# Fitting a minibinder to the helical surface of DinB

The surface this binder covers is formed mainly by two helices, with a loop at one edge. It mixes nonpolar side chains with polar and charged ones, and it belongs to the putative damage-inducible protein DinB from Chloroflexota.

Target sequence: MITREDLVKYVVNVQARTYEAFERLRDEHLGWRPAPGEYTVAELALHIVASRRMNLEAVLSGQPRYPGHEPPPGLTADRLRALCLRTGKKTVAVLTTADLERTIGNLAGDPFPAWKRVLGGLVEHEVHHRSQLCSYLAALGVEPPPLFGLRVEELPR

Starting minibinder, 76 residues: MKKFNFSEDDSDRLFAFLIRVFRESNNFDITPEERAELKRELIRVLEKYGIIDDSIDSEKMTIDELKAIMIAALTQ

Co-folded model of the target and the binder:
């Protein structure tokens, strides 16, 4: 039922909604965290883009490798937006041609198909952390993006 | 499909535009007039970068078909 083209467009749409949150990032907020032990804004944003890179490498090579999320010196919100777009371009390039039925390894070395890495790593994980990032924005007094535009009153009954 | 060799800056601009098209076209609040204007803008951008030309009847294509054309151009 779902074609490769449908999957690629679906993932691009997920990432487009993530980019709305990245558009709202501000330089003065990058070091803020809600509590000790939590990510800073910068670390959370980097975790999102680093997770894209890890999951795309897993799809391509069969082995996930996490590049880390330590903020480099001089990191800016503009650089984070650029990273979000560049990892998005990479996502499209990989998903357009990759063998999604290919058996790959998870972190424990168990085999599963690459399409599960896409759904779990590029969709579920990203939606989870995007929601966390939107909560950070709200806590900082920045209006979070209206990601879906759907109101509950518009749901079919 | 035609191969494209966009500069890094142009590739980034095109991808940012594509992201906006996805966001706006999937907004449940989009009106028919807004959708039509978004489609016209998508066609103009595709023509500006040489991705399509007047040999393609773009006015008869859907936004989803035009998105697929842009994705293909960016992933060559």

The binder lays its first helix across target residues from K9 to E23 and from L85 to V92. The loop that follows reaches target L150, and the binder's third helix touches target V8 and V92. All structures and binding changes here are computed, and none has been checked by experiment.

Each mutant carries one replacement in the binder. It is made from, and compared with, the best design so far, called the template.

## 1. F22I

Binder F22, in the first helix, rests against target K9, V12 and N13. Can isoleucine do the same job?

Prediction: The mutant underperforms in silico, and F22 stays. No reliable bound arrangement emerges, so the reason is an inference: a shorter, branched side chain may cover this patch less well than a flat ring.

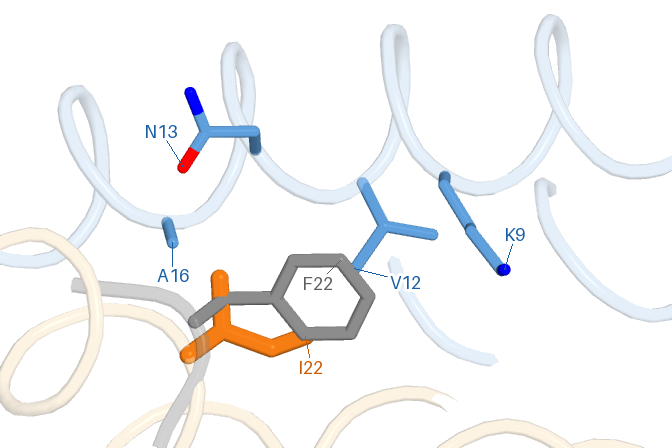
F22I beside target K9, V12, N13 and A16, with the old side chain gray, the new one orange and target residues blue. These views use one predicted model apiece and draw its polar contacts as dashes; a bond that most other predictions lack is treated as absent in the text.

## 2. F15P

Binder F15, also in the first helix, lies against target L85, G88, K89 and V92. What happens with proline here?

Prediction: Binding is predicted to diminish sharply, and the template is kept. The mutant cannot be placed on the target with confidence. Proline removes the aromatic ring and tends to disrupt helices, and either effect could contribute.

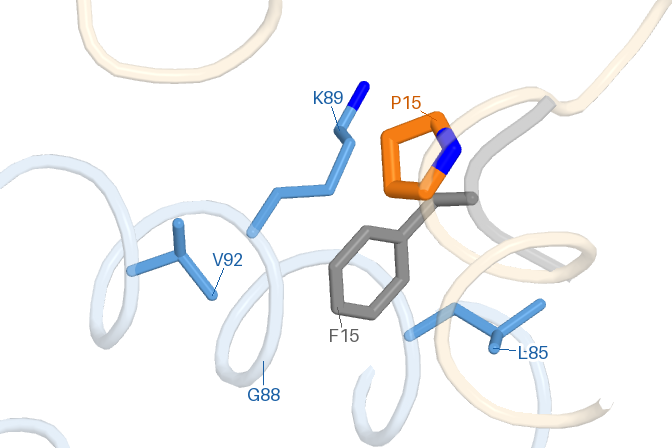
F15P laid onto the earlier design's pose, with target L85, G88, K89 and V92.

## 3. T75N

Near the end of the third helix, binder T75 touches target V92. Does the amide of asparagine change anything?

Prediction: The replacement is predicted to be harmless but no real help, so T75 stays. N75 still touches V92 and adds packing and a hydrogen bond with target T96, while binder E8 gains a salt bridge to target K89. Such peripheral polar contacts may do little more than replace contacts with water.

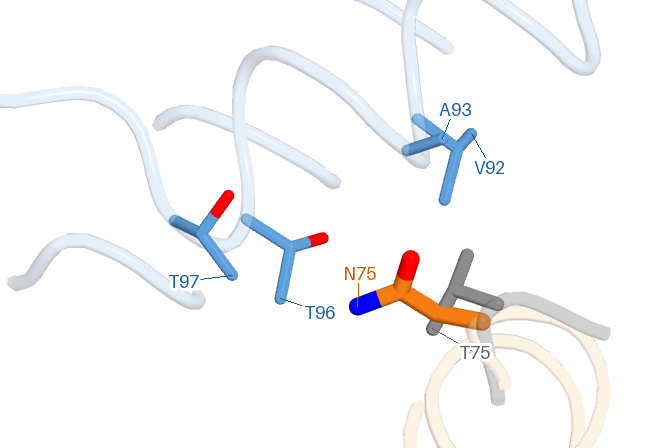
T75N with target V92, A93, T96 and T97.

## 4. F15T

Return to binder F15 and its contacts with target L85, G88, K89 and V92. How does threonine, small and polar, fare?

Prediction: Predicted affinity is far lower, and F15 remains. The modelled binding position is uncertain. Threonine keeps the backbone NH that proline lacks, so loss of the large ring is a plausible common cause, although threonine is also a poor helix former.

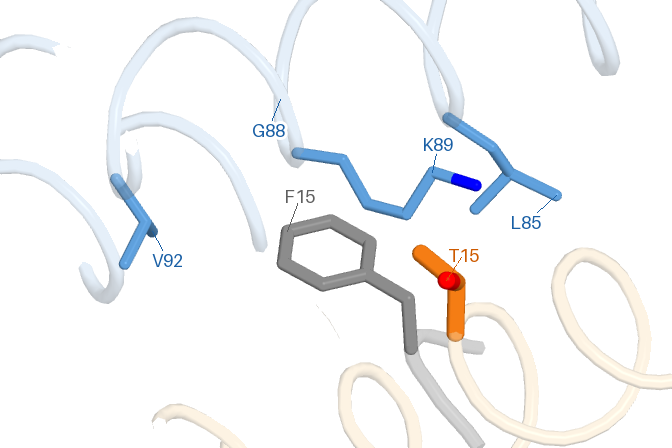
F15T with target L85, G88, K89 and V92.

## 5. D12Q

Binder D12, in the first helix, forms salt bridges with target R86 and K89. What if neutral glutamine takes its place?

Prediction: Computed binding is about the same, and the template stands. Q12 only grazes target A82, L85 and R86, while binder D29 comes to rest on target L150. The salt bridges seem to contribute little overall, perhaps because water competes for these charges.

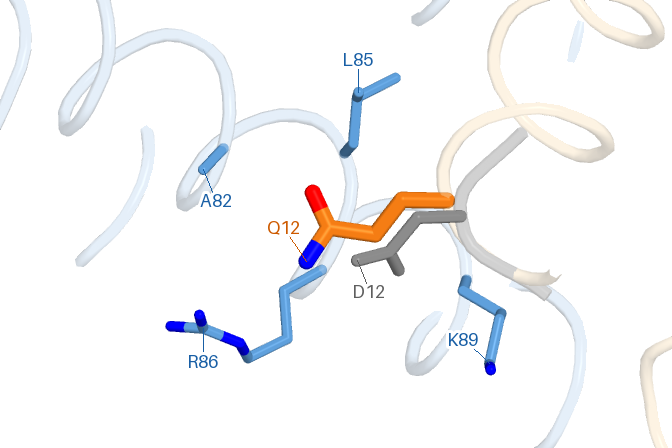
D12Q with target A82, L85, R86 and K89.

## 6. F28P

Binder F28 sits in the loop after the first helix and leans on target L150. What does proline do in this setting?

Prediction: The mutant ties with the template in silico and is not carried forward. P28 contacts target G149 and L150. Binder I19 gains target L85 and binder T75 gains target T96, while binder F22 loses target K9. The loop probably accommodates proline's restricted backbone, and the aromatic ring appears dispensable.

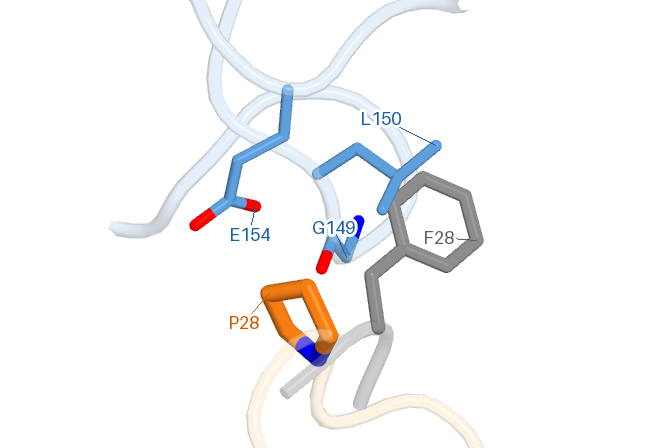
F28P with the old binder laid onto the new pose, near target G149, L150 and E154.

## 7. D12H

Consider binder D12 again, paired with target R86 and K89. Can histidine stand in?

Prediction: This replacement is predicted to destabilize the complex, so D12 stays. There is no dependable structure to explain why. Since glutamine is tolerated, lost charge alone is an unlikely cause; the rigid imidazole ring may fit poorly beside two long basic side chains.

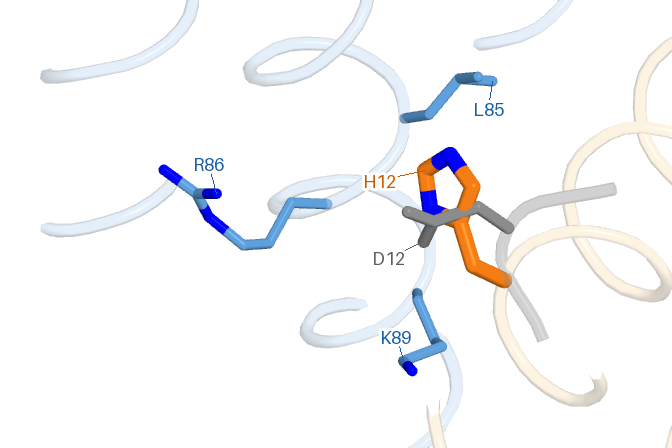
D12H with target L85, R86 and K89.

## 8. F15W

The phenyl ring of binder F15 covers target L85, G88, K89 and V92. How does the larger indole of tryptophan compare?

Prediction: F15W is predicted to boost binding greatly, and this mutant becomes the template. W15 keeps those contacts and donates a hydrogen bond to the backbone of target L85, which binder I19 now also touches. Target G88 has no side chain and probably leaves a hollow that the broader ring fills better.

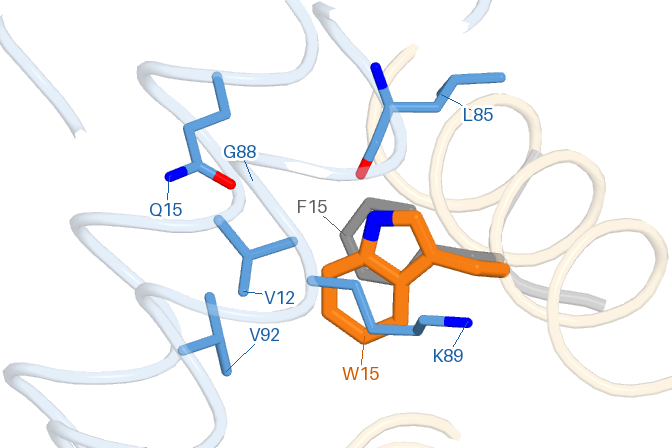
F15W with target V12, Q15, L85, G88, K89 and V92.

## 9. W15H

Binder W15 spans the patch around target G88 and hydrogen-bonds to the backbone of target L85. Histidine also has a ring NH; can it serve?

Prediction: The mutant underperforms by a wide margin in silico, and W15 is kept. Its placement on the target is unresolved. A hydrogen-bond donor on a small polar ring apparently cannot replace a broad nonpolar face.

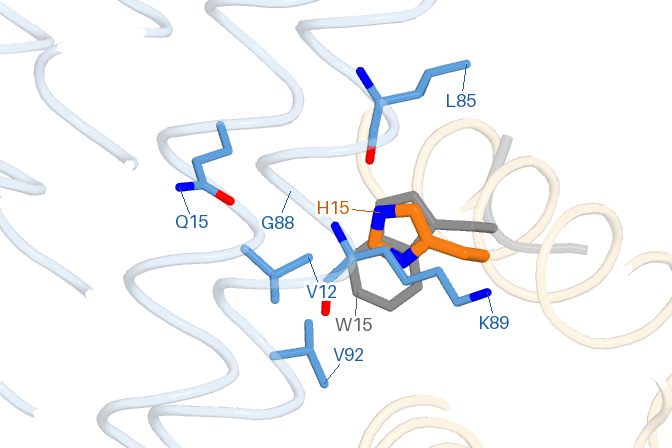
W15H with target V12, Q15, L85, G88, K89 and V92.

## 10. F28T

Back in the loop, binder F28 lies on target L150. What follows if it shrinks to threonine?

Prediction: Predicted affinity is essentially unchanged, and F28 stays. T28 just brushes L150. Binder E8 gains contact with target R86, while binder D12 loses its salt bridge to target K89. Target L85 loses both its contact with binder I19 and its hydrogen bond from binder W15. This suggests that tryptophan's advantage rests more on shape than on that bond.

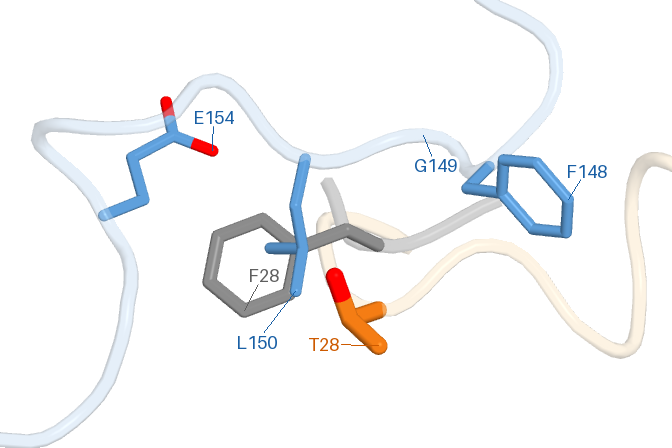
F28T with target F148, G149, L150 and E154.

## 11. D12S

In the current template, binder D12 pairs with target K89. How does a short, uncharged serine behave there?

Prediction: The effect on computed binding is neutral, and the template is retained. S12 makes no lasting target contact. Target K89 trades its hydrogen bond with binder S11 for one with the backbone of binder L74, and binder D29 no longer sits near the like-charged target E154. As with glutamine, the charge at position 12 looks optional.

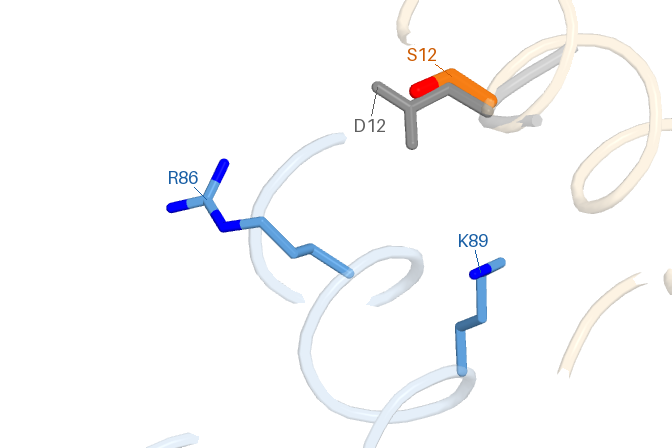
D12S with target R86 and K89.

## 12. F22Y

Binder F22 meets target K9, V12 and N13. Tyrosine keeps the ring and adds a hydroxyl; what difference does that make?

Prediction: The replacement is predicted to be harmful, so F22 remains. Y22 holds on to V12 and N13 but loses K9, and binder D29 again parts from target E154. The hydroxyl finds no target hydrogen-bond partner and may displace the ring. Taken with isoleucine, this suggests a preference for a plain aromatic side chain.

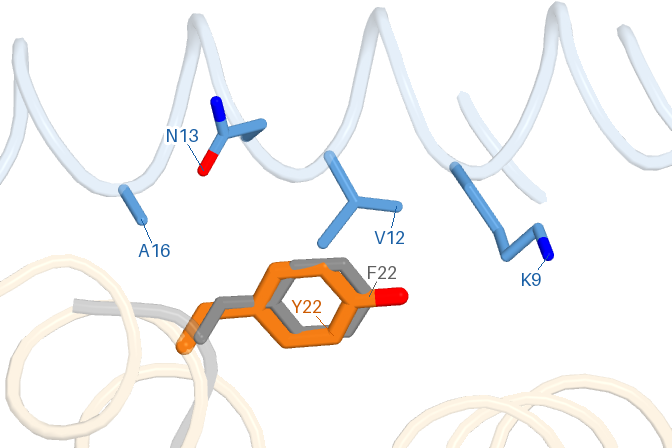
F22Y with target K9, V12, N13 and A16.

## 13. A16L

Binder A16, in the first helix, makes only light contact with target L85. What does the extra bulk of leucine bring?

Prediction: Predicted affinity is lower, and A16 is kept. L16 packs against target Y19 and L85, but L85 loses its hydrogen bond from binder W15 and its contact with binder I19. The same losses carry no apparent cost in F28T, so they do not fully explain the result. Leucine may crowd the space between the helices.

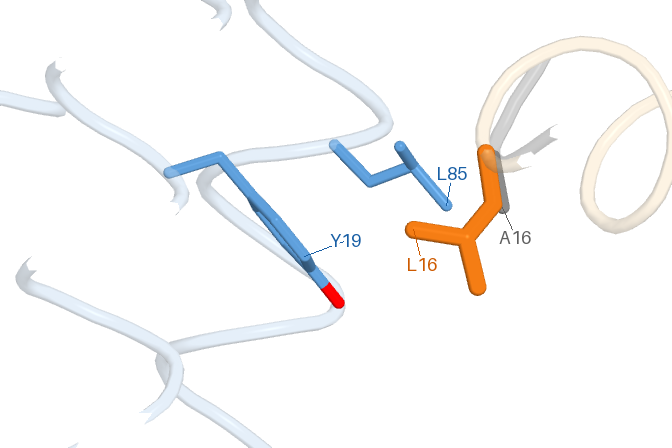
A16L with target Y19 and L85.

## 14. A68S

In the third helix, binder A68 scarcely reaches target E5. What does adding a hydroxyl do here?

Prediction: A68S is predicted to stabilize the complex, and the template now carries F15W/A68S. S68 hydrogen-bonds to target K9, as does the backbone of binder D64. The small polar side chain probably helps hold this lysine against the third helix.

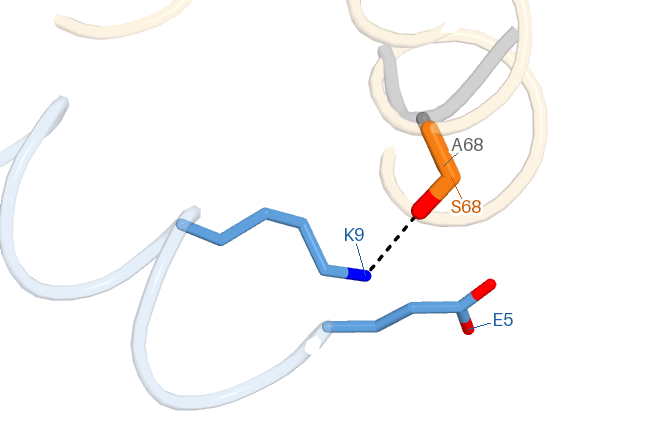
A68S with target E5 and K9.

## 15. W15Y

Binder W15 covers target L85, G88, K89 and V92 and bonds to the L85 backbone. Can tyrosine, another large aromatic donor, match it?

Prediction: The mutant underperforms the template in silico, leaving W15 in place. Y15 touches the same residues and hydrogen-bonds to the backbone of target G88 instead. With such similar contacts, the likely difference is how fully a single ring fills the site.

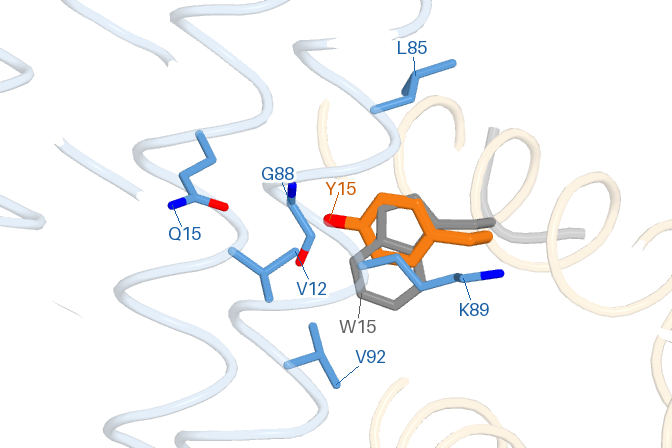
W15Y with target V12, Q15, L85, G88, K89 and V92.

## 16. I19Y

One helical turn beyond W15, binder I19 contacts target A16, Y19 and L85. What happens when it becomes tyrosine?

Prediction: The mutant far outperforms the template in silico and takes its place, carrying F15W/I19Y/A68S. Binder Y19 keeps the old contacts, extends to target V12 and Q15, and hydrogen-bonds to Q15. Binder E8 gains packing and a salt bridge with target R86, and binder A16 meets target Y19. Binder D12 loses its salt bridge to target K89, and binder W15 its hydrogen bond. The benefit plausibly comes from a side chain that spans both target helices and finds a polar partner.

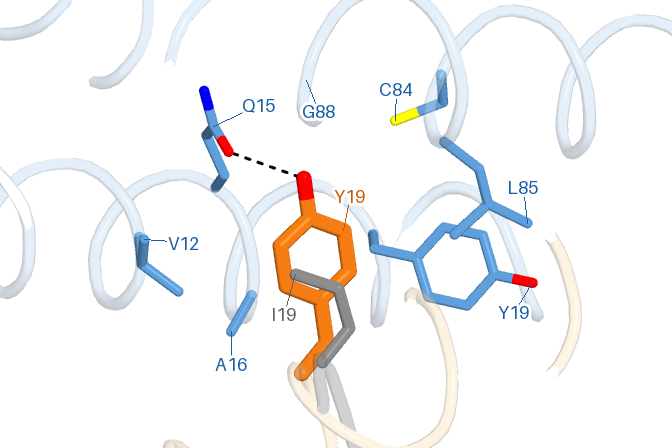
I19Y with target V12, Q15, A16, Y19, C84, L85 and G88.

## 17. Y19F

Binder Y19 sits among target V12, Q15, A16, Y19 and L85, with its hydroxyl bonded to Q15. What if only that hydroxyl is removed?

Prediction: Binding is predicted to diminish greatly, so tyrosine stays. F19 packs against the same residues without the hydrogen bond. Binder S11 also loses its bond to target K89, and binder W15 its contact with target G88. This comparison isolates the hydroxyl, whose bond to Q15 probably helps seat the whole first helix.

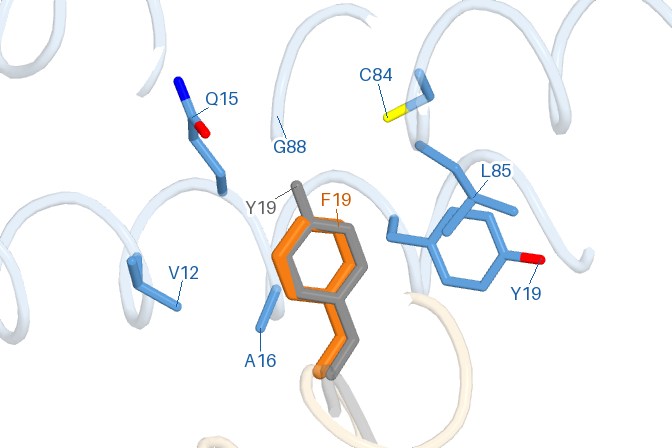
Binder Y19F with target V12, Q15, A16, Y19, C84, L85 and G88.

## What this target wants from a binder

The best design of the series is F15W/I19Y/A68S. Its predicted affinity is far higher than that of the start, and its interface is modelled with confidence.

Final sequence: MKKFNFSEDDSDRLWAFLYRVFRESNNFDITPEERAELKRELIRVLEKYGIIDDSIDSEKMTIDELKSIMIAALTQ

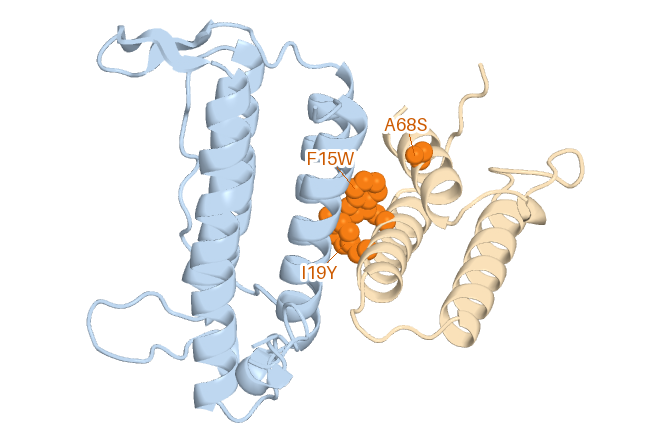
The whole final complex, with the target pale blue, the binder pale orange and the side chains changed by F15W/I19Y/A68S as orange spheres.

The predictions favor a row of aromatic side chains along the binder's first helix, each with its own requirement. Position 15 does best with tryptophan spread over target G88 and its neighbors; tyrosine falls short, and histidine, threonine and proline fare very poorly. Position 19 calls for tyrosine, whose hydroxyl reaches target Q15. Position 22 prefers phenylalanine to isoleucine or tyrosine against target K9, V12 and N13.

Around this core, the predictions favor small residues: alanine over leucine at binder position 16, and serine at 68, which bonds to target E5 and K9 in the final model. Binder positions 12, 28 and 75 are more forgiving, although histidine is best avoided at 12. Adding or removing polar contacts at those edges changes computed binding little, so the first priority is to match ring size and hydrogen-bonding groups to the central patch.